User: The target is a DUF4440 domain-containing protein from Bacillales.

Target sequence: MNSESSLKEHLCHLEEKLLKPEIRSSQTELNNLLADNFFEIGSSGKMLYKENGIGEKGIGLVEMTLSDFEIHPLSEDIVLTTYRIFDEIKNQHSLRSSIWKLKNDRWQMSFHQGTKTSDSQ

Starting nanobody, numbered sequentially rather than by an antibody scheme: EVQLLESGGGEVQPGGSLRLSCAASGSTFSDYDMSWYRQAPGKQREWVSTILSNGRTNYAESVKGRFTISRDNAKNTLYLQMSSLRAEDTAVYYCARSRDEIGDPALAFHYWGQGTLVTVKP

A model of the two together, with the target as the first chain:
């Protein structure tokens, strides 16, 4: 199964892994999923780098539901993902985009940005 | 660049109360969401409560009605008032602040304190 549908399922699974407490609490798991040069732009406009963000305890725990997942291939090895997040703790919706790159037979996220939205549906 | 210093932990009888404090460094404390997490021996770290920069609060179901999160922005201090304590509340409690000033992305990075131990004895 070499379809775009198979790739979509795989990348959706990886995005959902990054929401799980056991993954977010593990430097090793996070380093497997995030590229060495990973960075994100926070909703406040700040650049947030992997180097300065993943401590011994991992990253913060979340209660989030992912929906409306789509992929947008940019090349054989580079995919833009887009989706909606509902943050159960903050009661807040956001739209998200990530860049995933295939390197050494492993997909890793190299970029992430979220934008708050008031739309619940 | 940010330091978080928890205090107020200790030993307490079941049904007792404790108030945890977290002193935060930095001049923009009021712009950040603040949280408490805890980790019991042999268990995964779990979320306890969050207070948003706008003052809105939320709690894990296991602590609703017993714990109250609050903040004093003038003193750069986060609090957790714990009451009706139970054995299952025994844990190291951690203060956490987001690295982004408002509404975190899905990969929210946090600054963490060193933790303060709460022991509920039989």
């Amino acid at each position: 199964m070499n379809s775009e549908s198979s790739l979509k399922e795989h990348l959706c699974h990886l995005e959902e892994k990054l929401l799980k407490p056991e993954i977010r609490s593990s430097q090793t798991e996070l380093n497997n999923l995030l590229a060495d040069n990973f960075f994100e732009i926070g909703s406040s406009g700040k650049m947030l780098y992997k180097e300065n963000g993943i401590g011994e305890k991992g990253i913060g725990l979340v209660e989030m539901t992912l929906s409306d997942f789509e992929i947008h291939p940019l090349s054989e090895d580079i995919v833009l993902t887009t989706y909606r997040i509902f943050d159960e703790i903050k009661n807040q919706h956001s739209l998200r985009s990530s860049i995933w790159k295939l390197k050494n037979d492993r997909w890793q996220m190299s970029f992430h940005q979220g934008t708050k939205t008031s739309d619940s549906q | 660049e940010v330091q978080l210093l928890e205090s107020g932990g200790g030993e307490v009888q079941p049904g007792g109360s404790l108030r945890l404090s977290c002193a935060a460094s930095g001049s923009t404390f009021s712009d950040y969401d603040m949280s408490w997490y805890r980790q019991a021996p042999g268990k995964q770290r779990e979320w306890v409560s969050t207070i948003l920069s706008n003052g809105r609060t939320n709690y894990a179901e296991s602590v609703k009605g017993r714990f109250t999160i609050s903040r004093d922005n003038a003193k750069n201090t986060l609090y957790l008032q714990m009451s009706s304590l139970r054995a299952e509340d025994t844990a190291v409690y951690y203060c956490a602040r987001s690295r982004d000033e408002i509404g975190d992305p899905a990969l929210a990075f946090h600054y963490w304190g060193q933790g303060t131990l709460v022991t509920v004895k039989p």

All structures and binding effects discussed here are computed predictions, not measurements.

Binder D100, in CDR3, lies against target G42 and S44 and hydrogen-bonds to the side chains and backbone of S43 and S44. What's the likely effect of D100→H?

Model: Likely a large loss in binding. The variant has no reliable modelled placement, so its contacts are unknown. Aspartate's compact carboxylate probably suits the serine loop's hydrogen-bond donors better than a histidine ring does. The starting design remains the baseline.

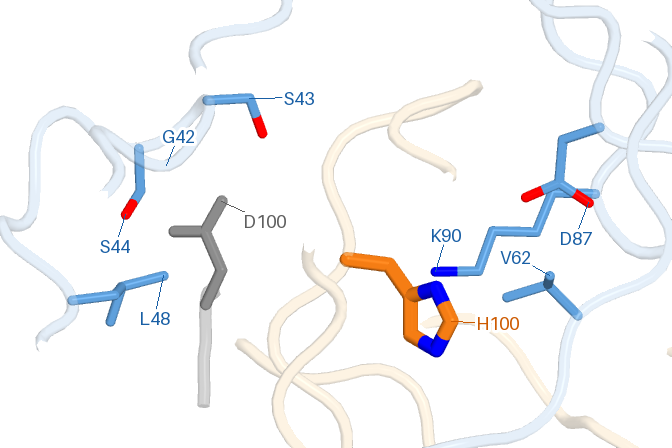
D100→H, overlaid on the earlier pose near target G42, S43 and S44, with the old side chain gray, the new one orange and target residues blue. The close-ups each come from a single predicted structure, whose polar contacts are dashed; a bond that most other predictions lack is treated as absent in the text.

User: In CDR3, I102 rests against target S43, and P105 against target E40. Does pairing I102→D with P105→Y improve complementarity at the interface?

Model: Yes, predicted binding improves, and both mutations enter the baseline. The nanobody shifts position. D102 contacts target S44, forms a salt bridge with K116 and hydrogen-bonds through its backbone to K90. Y105 nestles among target L18, L19, M64, Y83, I85, R96 and H112, its backbone bonding to R24 and E40. Filling this largely hydrophobic pocket plausibly helps, though this variant cannot separate the two mutations.

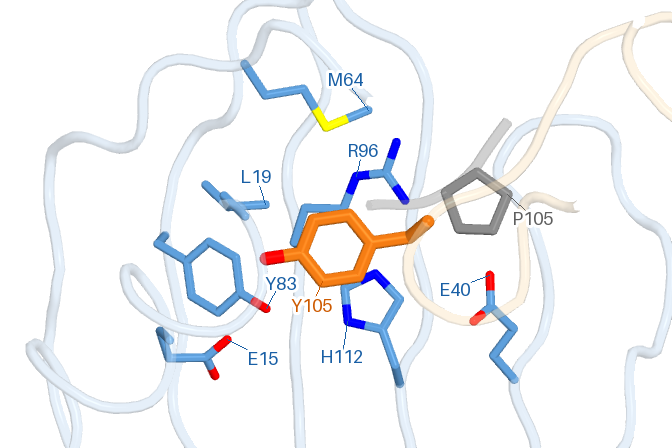
P105→Y with target E15, L19, E40, M64, Y83, R96 and H112.

User: Assuming a Y105→I variant were built, replacing the binder's ring in that pocket, would it beat the baseline?

Model: Probably not; it would fall far short. I105 still reaches target M64, I85 and R96, but not L18, L19, Y83 or H112, and binder E101 loses its salt bridge to target K46. Hydrophobicity alone seems insufficient without the ring's reach. Y105 stays.

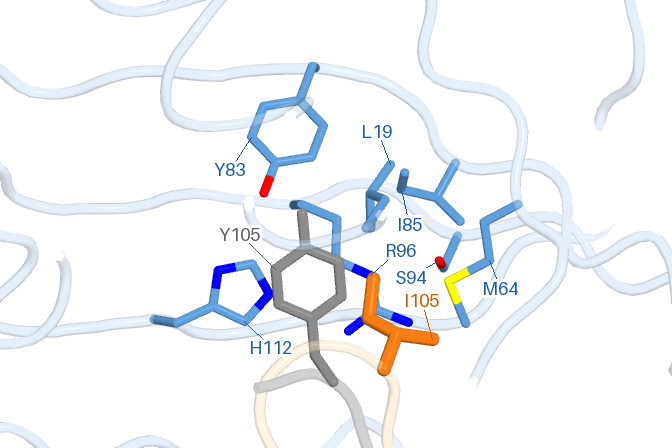
Y105→I with target L19, M64, Y83, I85, R96 and H112.

User: Binder T50, in CDR2, sits against target I89. What should we expect from T50→N?

Model: Likely a loss in binding, so T50 stays. N50 only grazes I89, and binder H110 loses contact with target L61. Threonine's methyl group probably makes a better neighbour for isoleucine than a polar amide does.

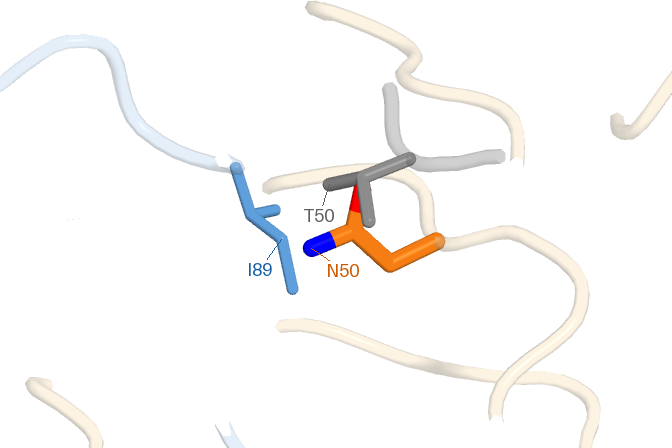
T50→N beside target I89.

User: CDR3 residue A108 shares a backbone-to-backbone hydrogen bond with target G60. Does A108→I improve the fit?

Model: Yes, binding is predicted to improve, and I108 joins the baseline. It keeps the hydrogen bond and now also presses against G60. Glycine leaves its backbone exposed, and covering it with a larger nonpolar side chain may outweigh the contacts lost elsewhere with target L18, L34 and L61.

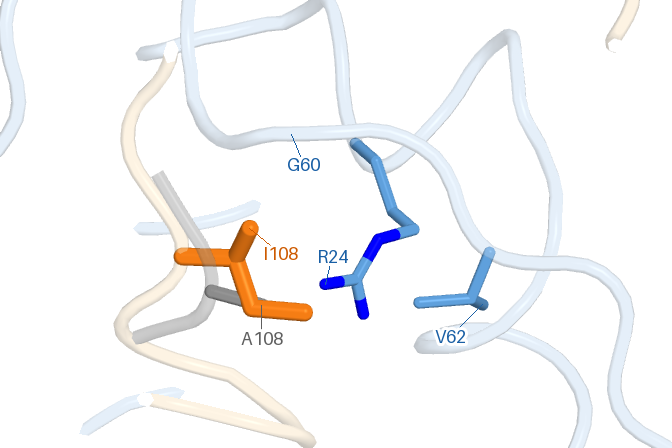
A108→I with target R24, G60 and V62.

User: Nearby, binder H110 also leans on target G60. If H110→Q were made, would it outperform the baseline?

Model: Probably not; it would fall short. Q110 makes only glancing contact with target G60 and L61. A flat ring may cover this loop better than a flexible amide, and H110 is kept.

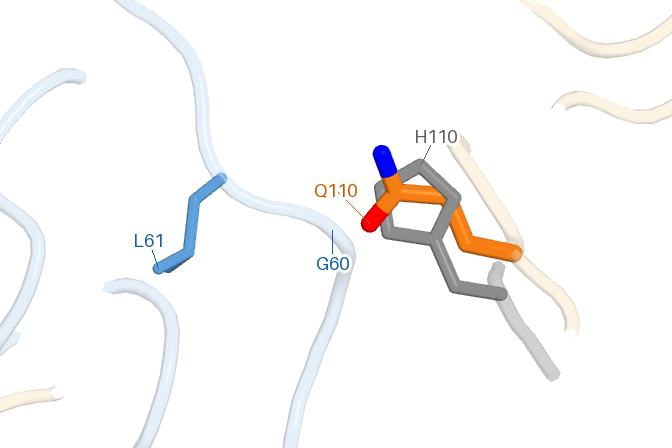
H110→Q with target G60 and L61.

User: A106, in CDR3, touches target F38, and its backbone hydrogen-bonds to target E40. What's the likely effect of A106→L?

Model: Likely no real change, so the baseline keeps alanine. L106 retains both interactions and reaches target L18, I59 and M109. However, binder Y105 loses its hydrogen bond to target E15 and its packing against Y83, while binder L107 loses packing against target E40. The gains and losses appear to cancel.

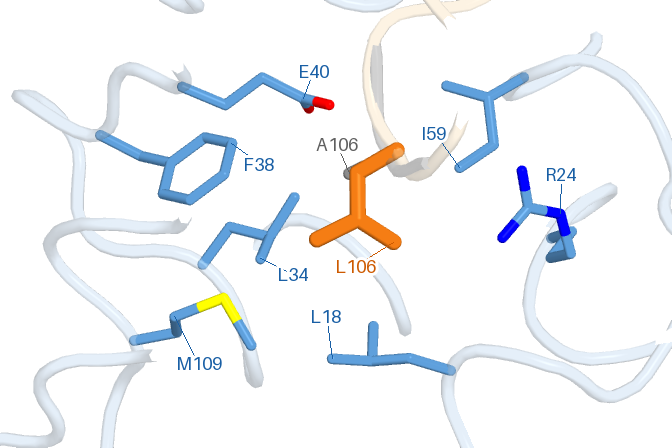
A106→L with target L18, F38, E40, I59 and M109.

User: Does A106→F, at that same spot beside target F38 and E40, improve complementarity?

Model: No, predicted binding worsens, and A106 stays. F106 contacts target L18, F38, M109 and H112, but binder Y105 loses its hydrogen bonds to target E15 and Y83, along with its packing against Y83. Both larger residues seem to compete with the neighbouring tyrosine, phenylalanine at greater cost.

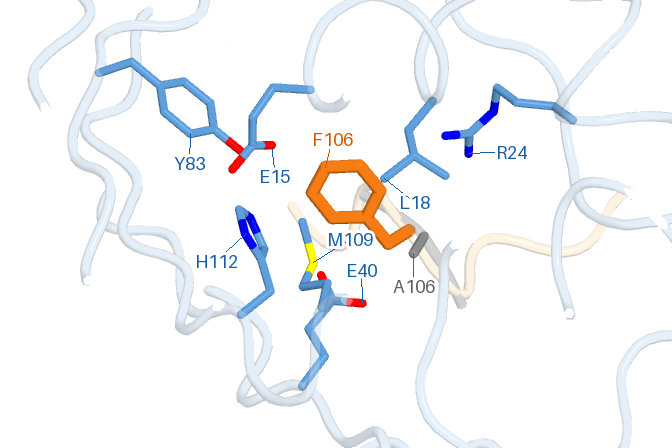
A106→F with target E15, L18, Y83, M109 and H112.

User: N58, in CDR2, lies against target I89 and hydrogen-bonds to its backbone. Assuming N58→M were built, would it beat the baseline?

Model: Probably not; it is expected to bind much more weakly. M58 still touches I89, but its side chain cannot donate that hydrogen bond. The nanobody moves, and its Y105 loses bonds to target E15 and R24. N58 may help hold the whole binder in register, and it is retained.

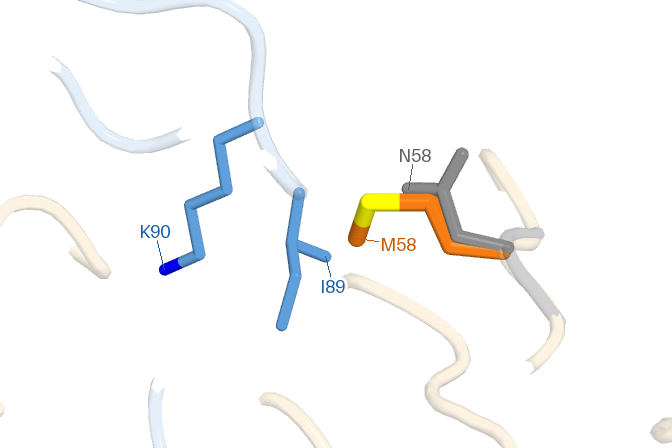
N58→M near target I89 and K90, with the old binder overlaid on the new pose.

User: In the current baseline, CDR3 residue E101 only brushes target L48. What is E101→W likely to do?

Model: Likely cause a large loss in binding. W101 settles against target S44 and the binder repositions, with its L107 leaving target K50 and its I108 no longer packing against G60. Accommodating the bulky ring probably disturbs the rest of CDR3, so a lightly engaged position is not necessarily spare room. E101 stays.

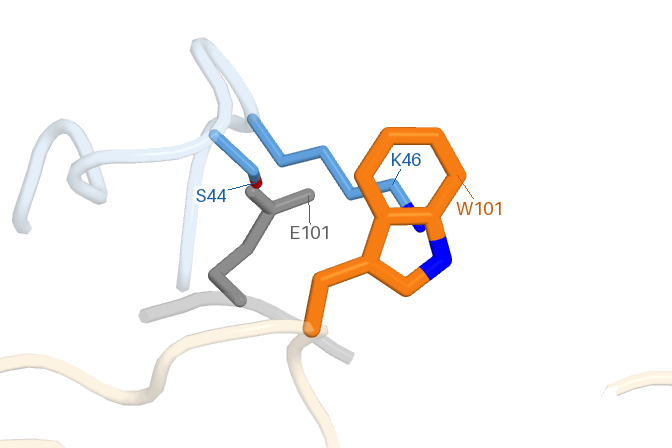
E101→W near target S44 and K46, with the old binder overlaid on the new pose.

User: S98, early in CDR3, has no consistent contact with the target. Does S98→R make the surfaces a better match?

Model: Yes, modelled binding improves, and R98 is carried forward. It sits near target K90, another positive charge, so its own contacts don't explain the gain. The benefit may be indirect: binder D102 gains a backbone-to-backbone hydrogen bond with target S43 and contact with L48, although binder D104 loses its bond to S43.

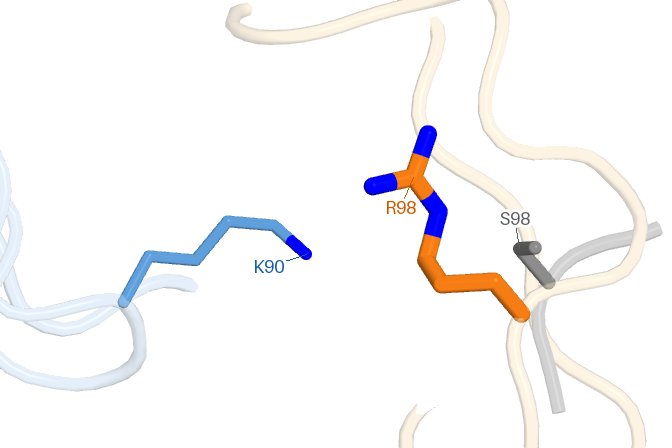
S98→R beside target K90.

User: Binder Y105 now hydrogen-bonds to target E15 and Y83, fits among L19, M64, Y83, I85 and H112, and bonds through its backbone to R24. Would the reversion Y105→P beat the baseline?

Model: Probably not; it would fall far behind. P105 keeps only the M64 contact and the R24 bond, and the binding orientation changes. Because binder D102 is still present, this variant isolates the tyrosine's value, which likely comes from filling the pocket and engaging its polar groups. Y105 remains.

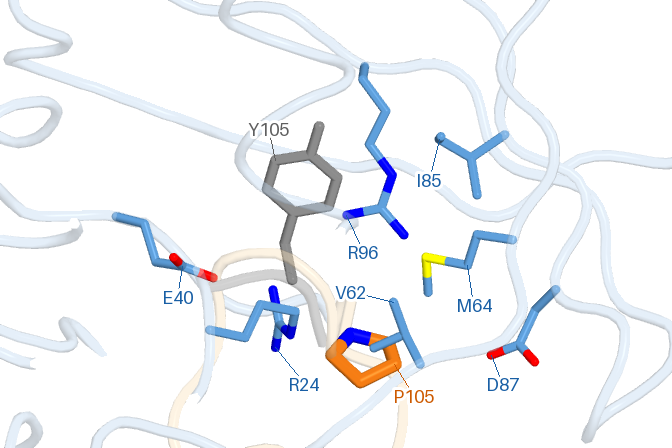
Y105→P with target R24, E40, M64, I85 and R96.

User: Binder G103 skims target E40 and L48, while Y105 occupies that pocket. What's the likely effect of G103→V together with Y105→G?

Model: Likely a large drop in binding, so neither is kept. V103 gains contact with target L48, but G105 scarcely reaches target E40, R96 and H112. An emptied pocket would fit the other results at position 105, though the valine's own effect cannot be separated out.

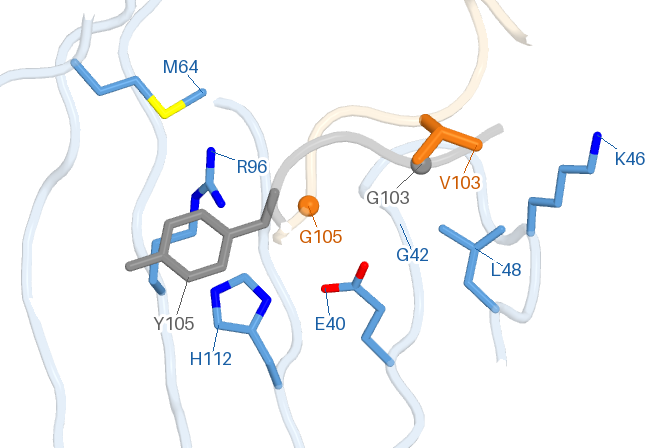
G103→V and Y105→G with target E40, L48, M64, R96 and H112.

User: F109, in CDR3, rests on target G53 and I59. Does F109→M improve complementarity?

Model: No, predicted binding worsens sharply. M109 loses both contacts and merely grazes target G58, while binder D104 comes away from target S43. A broad, rigid ring probably spans this loop surface in a way that flexible methionine cannot. F109 stays.

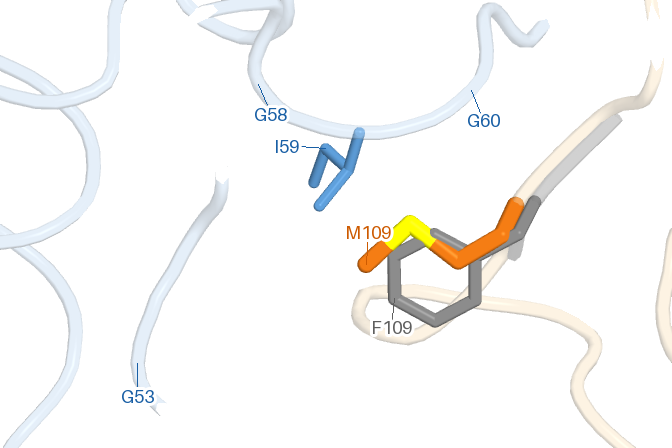
F109→M with target G53, G58, I59 and G60.

User: Binder D102 hydrogen-bonds to target S43 and S44, contacts S44, K46 and L48, and forms a salt bridge with K46. If D102→T were built, would it surpass the baseline?

Model: Probably not; it would fall short. T102 has only faint contact with K46 and L48, although binder D104 regains its bond to target S43. Threonine's neutral hydroxyl seems a poor substitute for a carboxylate beside serine and lysine. D102 is kept.

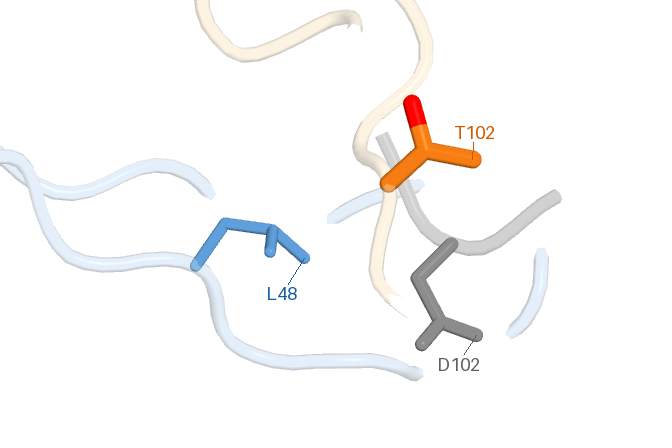
D102→T near target L48, with the old binder overlaid on the new pose.

User: Binder E101 now forms a salt bridge with target K90 and a backbone hydrogen bond to S43, while F109 covers target G53 and I59. What's the likely effect of E101→P plus F109→Y?

Model: Likely a loss in binding, leaving the baseline unchanged. P101 hardly meets K90, and Y109 keeps I59 but not G53. Salt bridges from binder D33 to target K90 and from binder D102 to target K46 also disappear. Proline removes a charge and a backbone donor, and tyrosine's hydroxyl may displace the ring, so either mutation could be responsible.

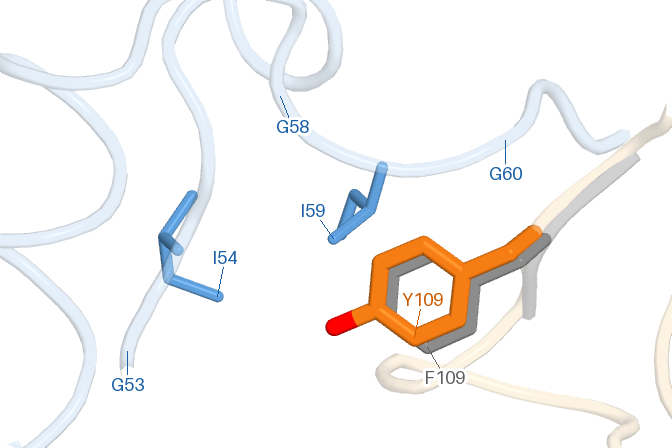
F109→Y with target G53, I54, G58, I59 and G60.

User: Which design comes out best overall?

Model: The one carrying S98→R, I102→D, P105→Y and A108→I. It is predicted to bind far better than the starting nanobody, with a confidently modelled interface.

Final sequence: EVQLLESGGGEVQPGGSLRLSCAASGSTFSDYDMSWYRQAPGKQREWVSTILSNGRTNYAESVKGRFTISRDNAKNTLYLQMSSLRAEDTAVYYCARRRDEDGDYALIFHYWGQGTLVTVKP

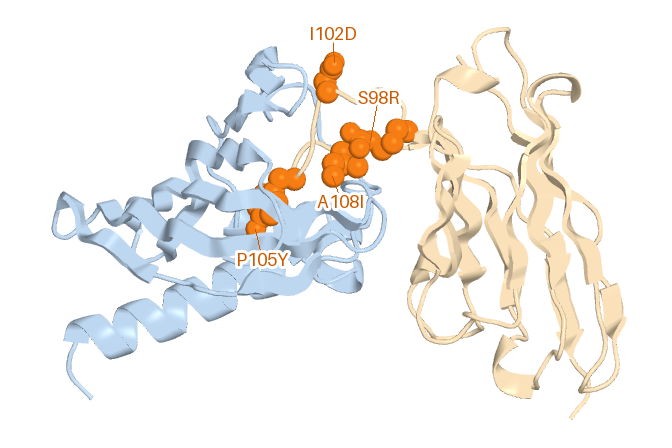
The whole final complex, with the target pale blue, the binder pale orange and side chains that differ from the start as orange spheres.

User: What does this target want from a binder?

Model: The predictions favor an interface led by CDR3. Tyrosine at binder position 105 fills the pocket around target L19, M64, I85 and H112 while bonding to E15 and Y83. Alanine suffices at 106, and binder L107 lies against target F38 and its surroundings. Phenylalanine at 109, isoleucine at 108 and histidine at 110 cover target G53, I59 and G60.

On the polar side, they favor acidic residues at binder 101 and 102, facing target S43, S44, K46 and K90, and arginine at 98, whose benefit seems indirect. In CDR2, threonine at 50 and hydrogen-bonding asparagine at 58 hold target I89.

They argue against smaller residues at binder 105, phenylalanine crowding it from 106, methionine at 58 or 109, and threonine at 102. Histidine at 100 and tryptophan at 101 also fare badly in the baselines where they appear. Extra contacts seem worthwhile only when the existing anchors stay in place.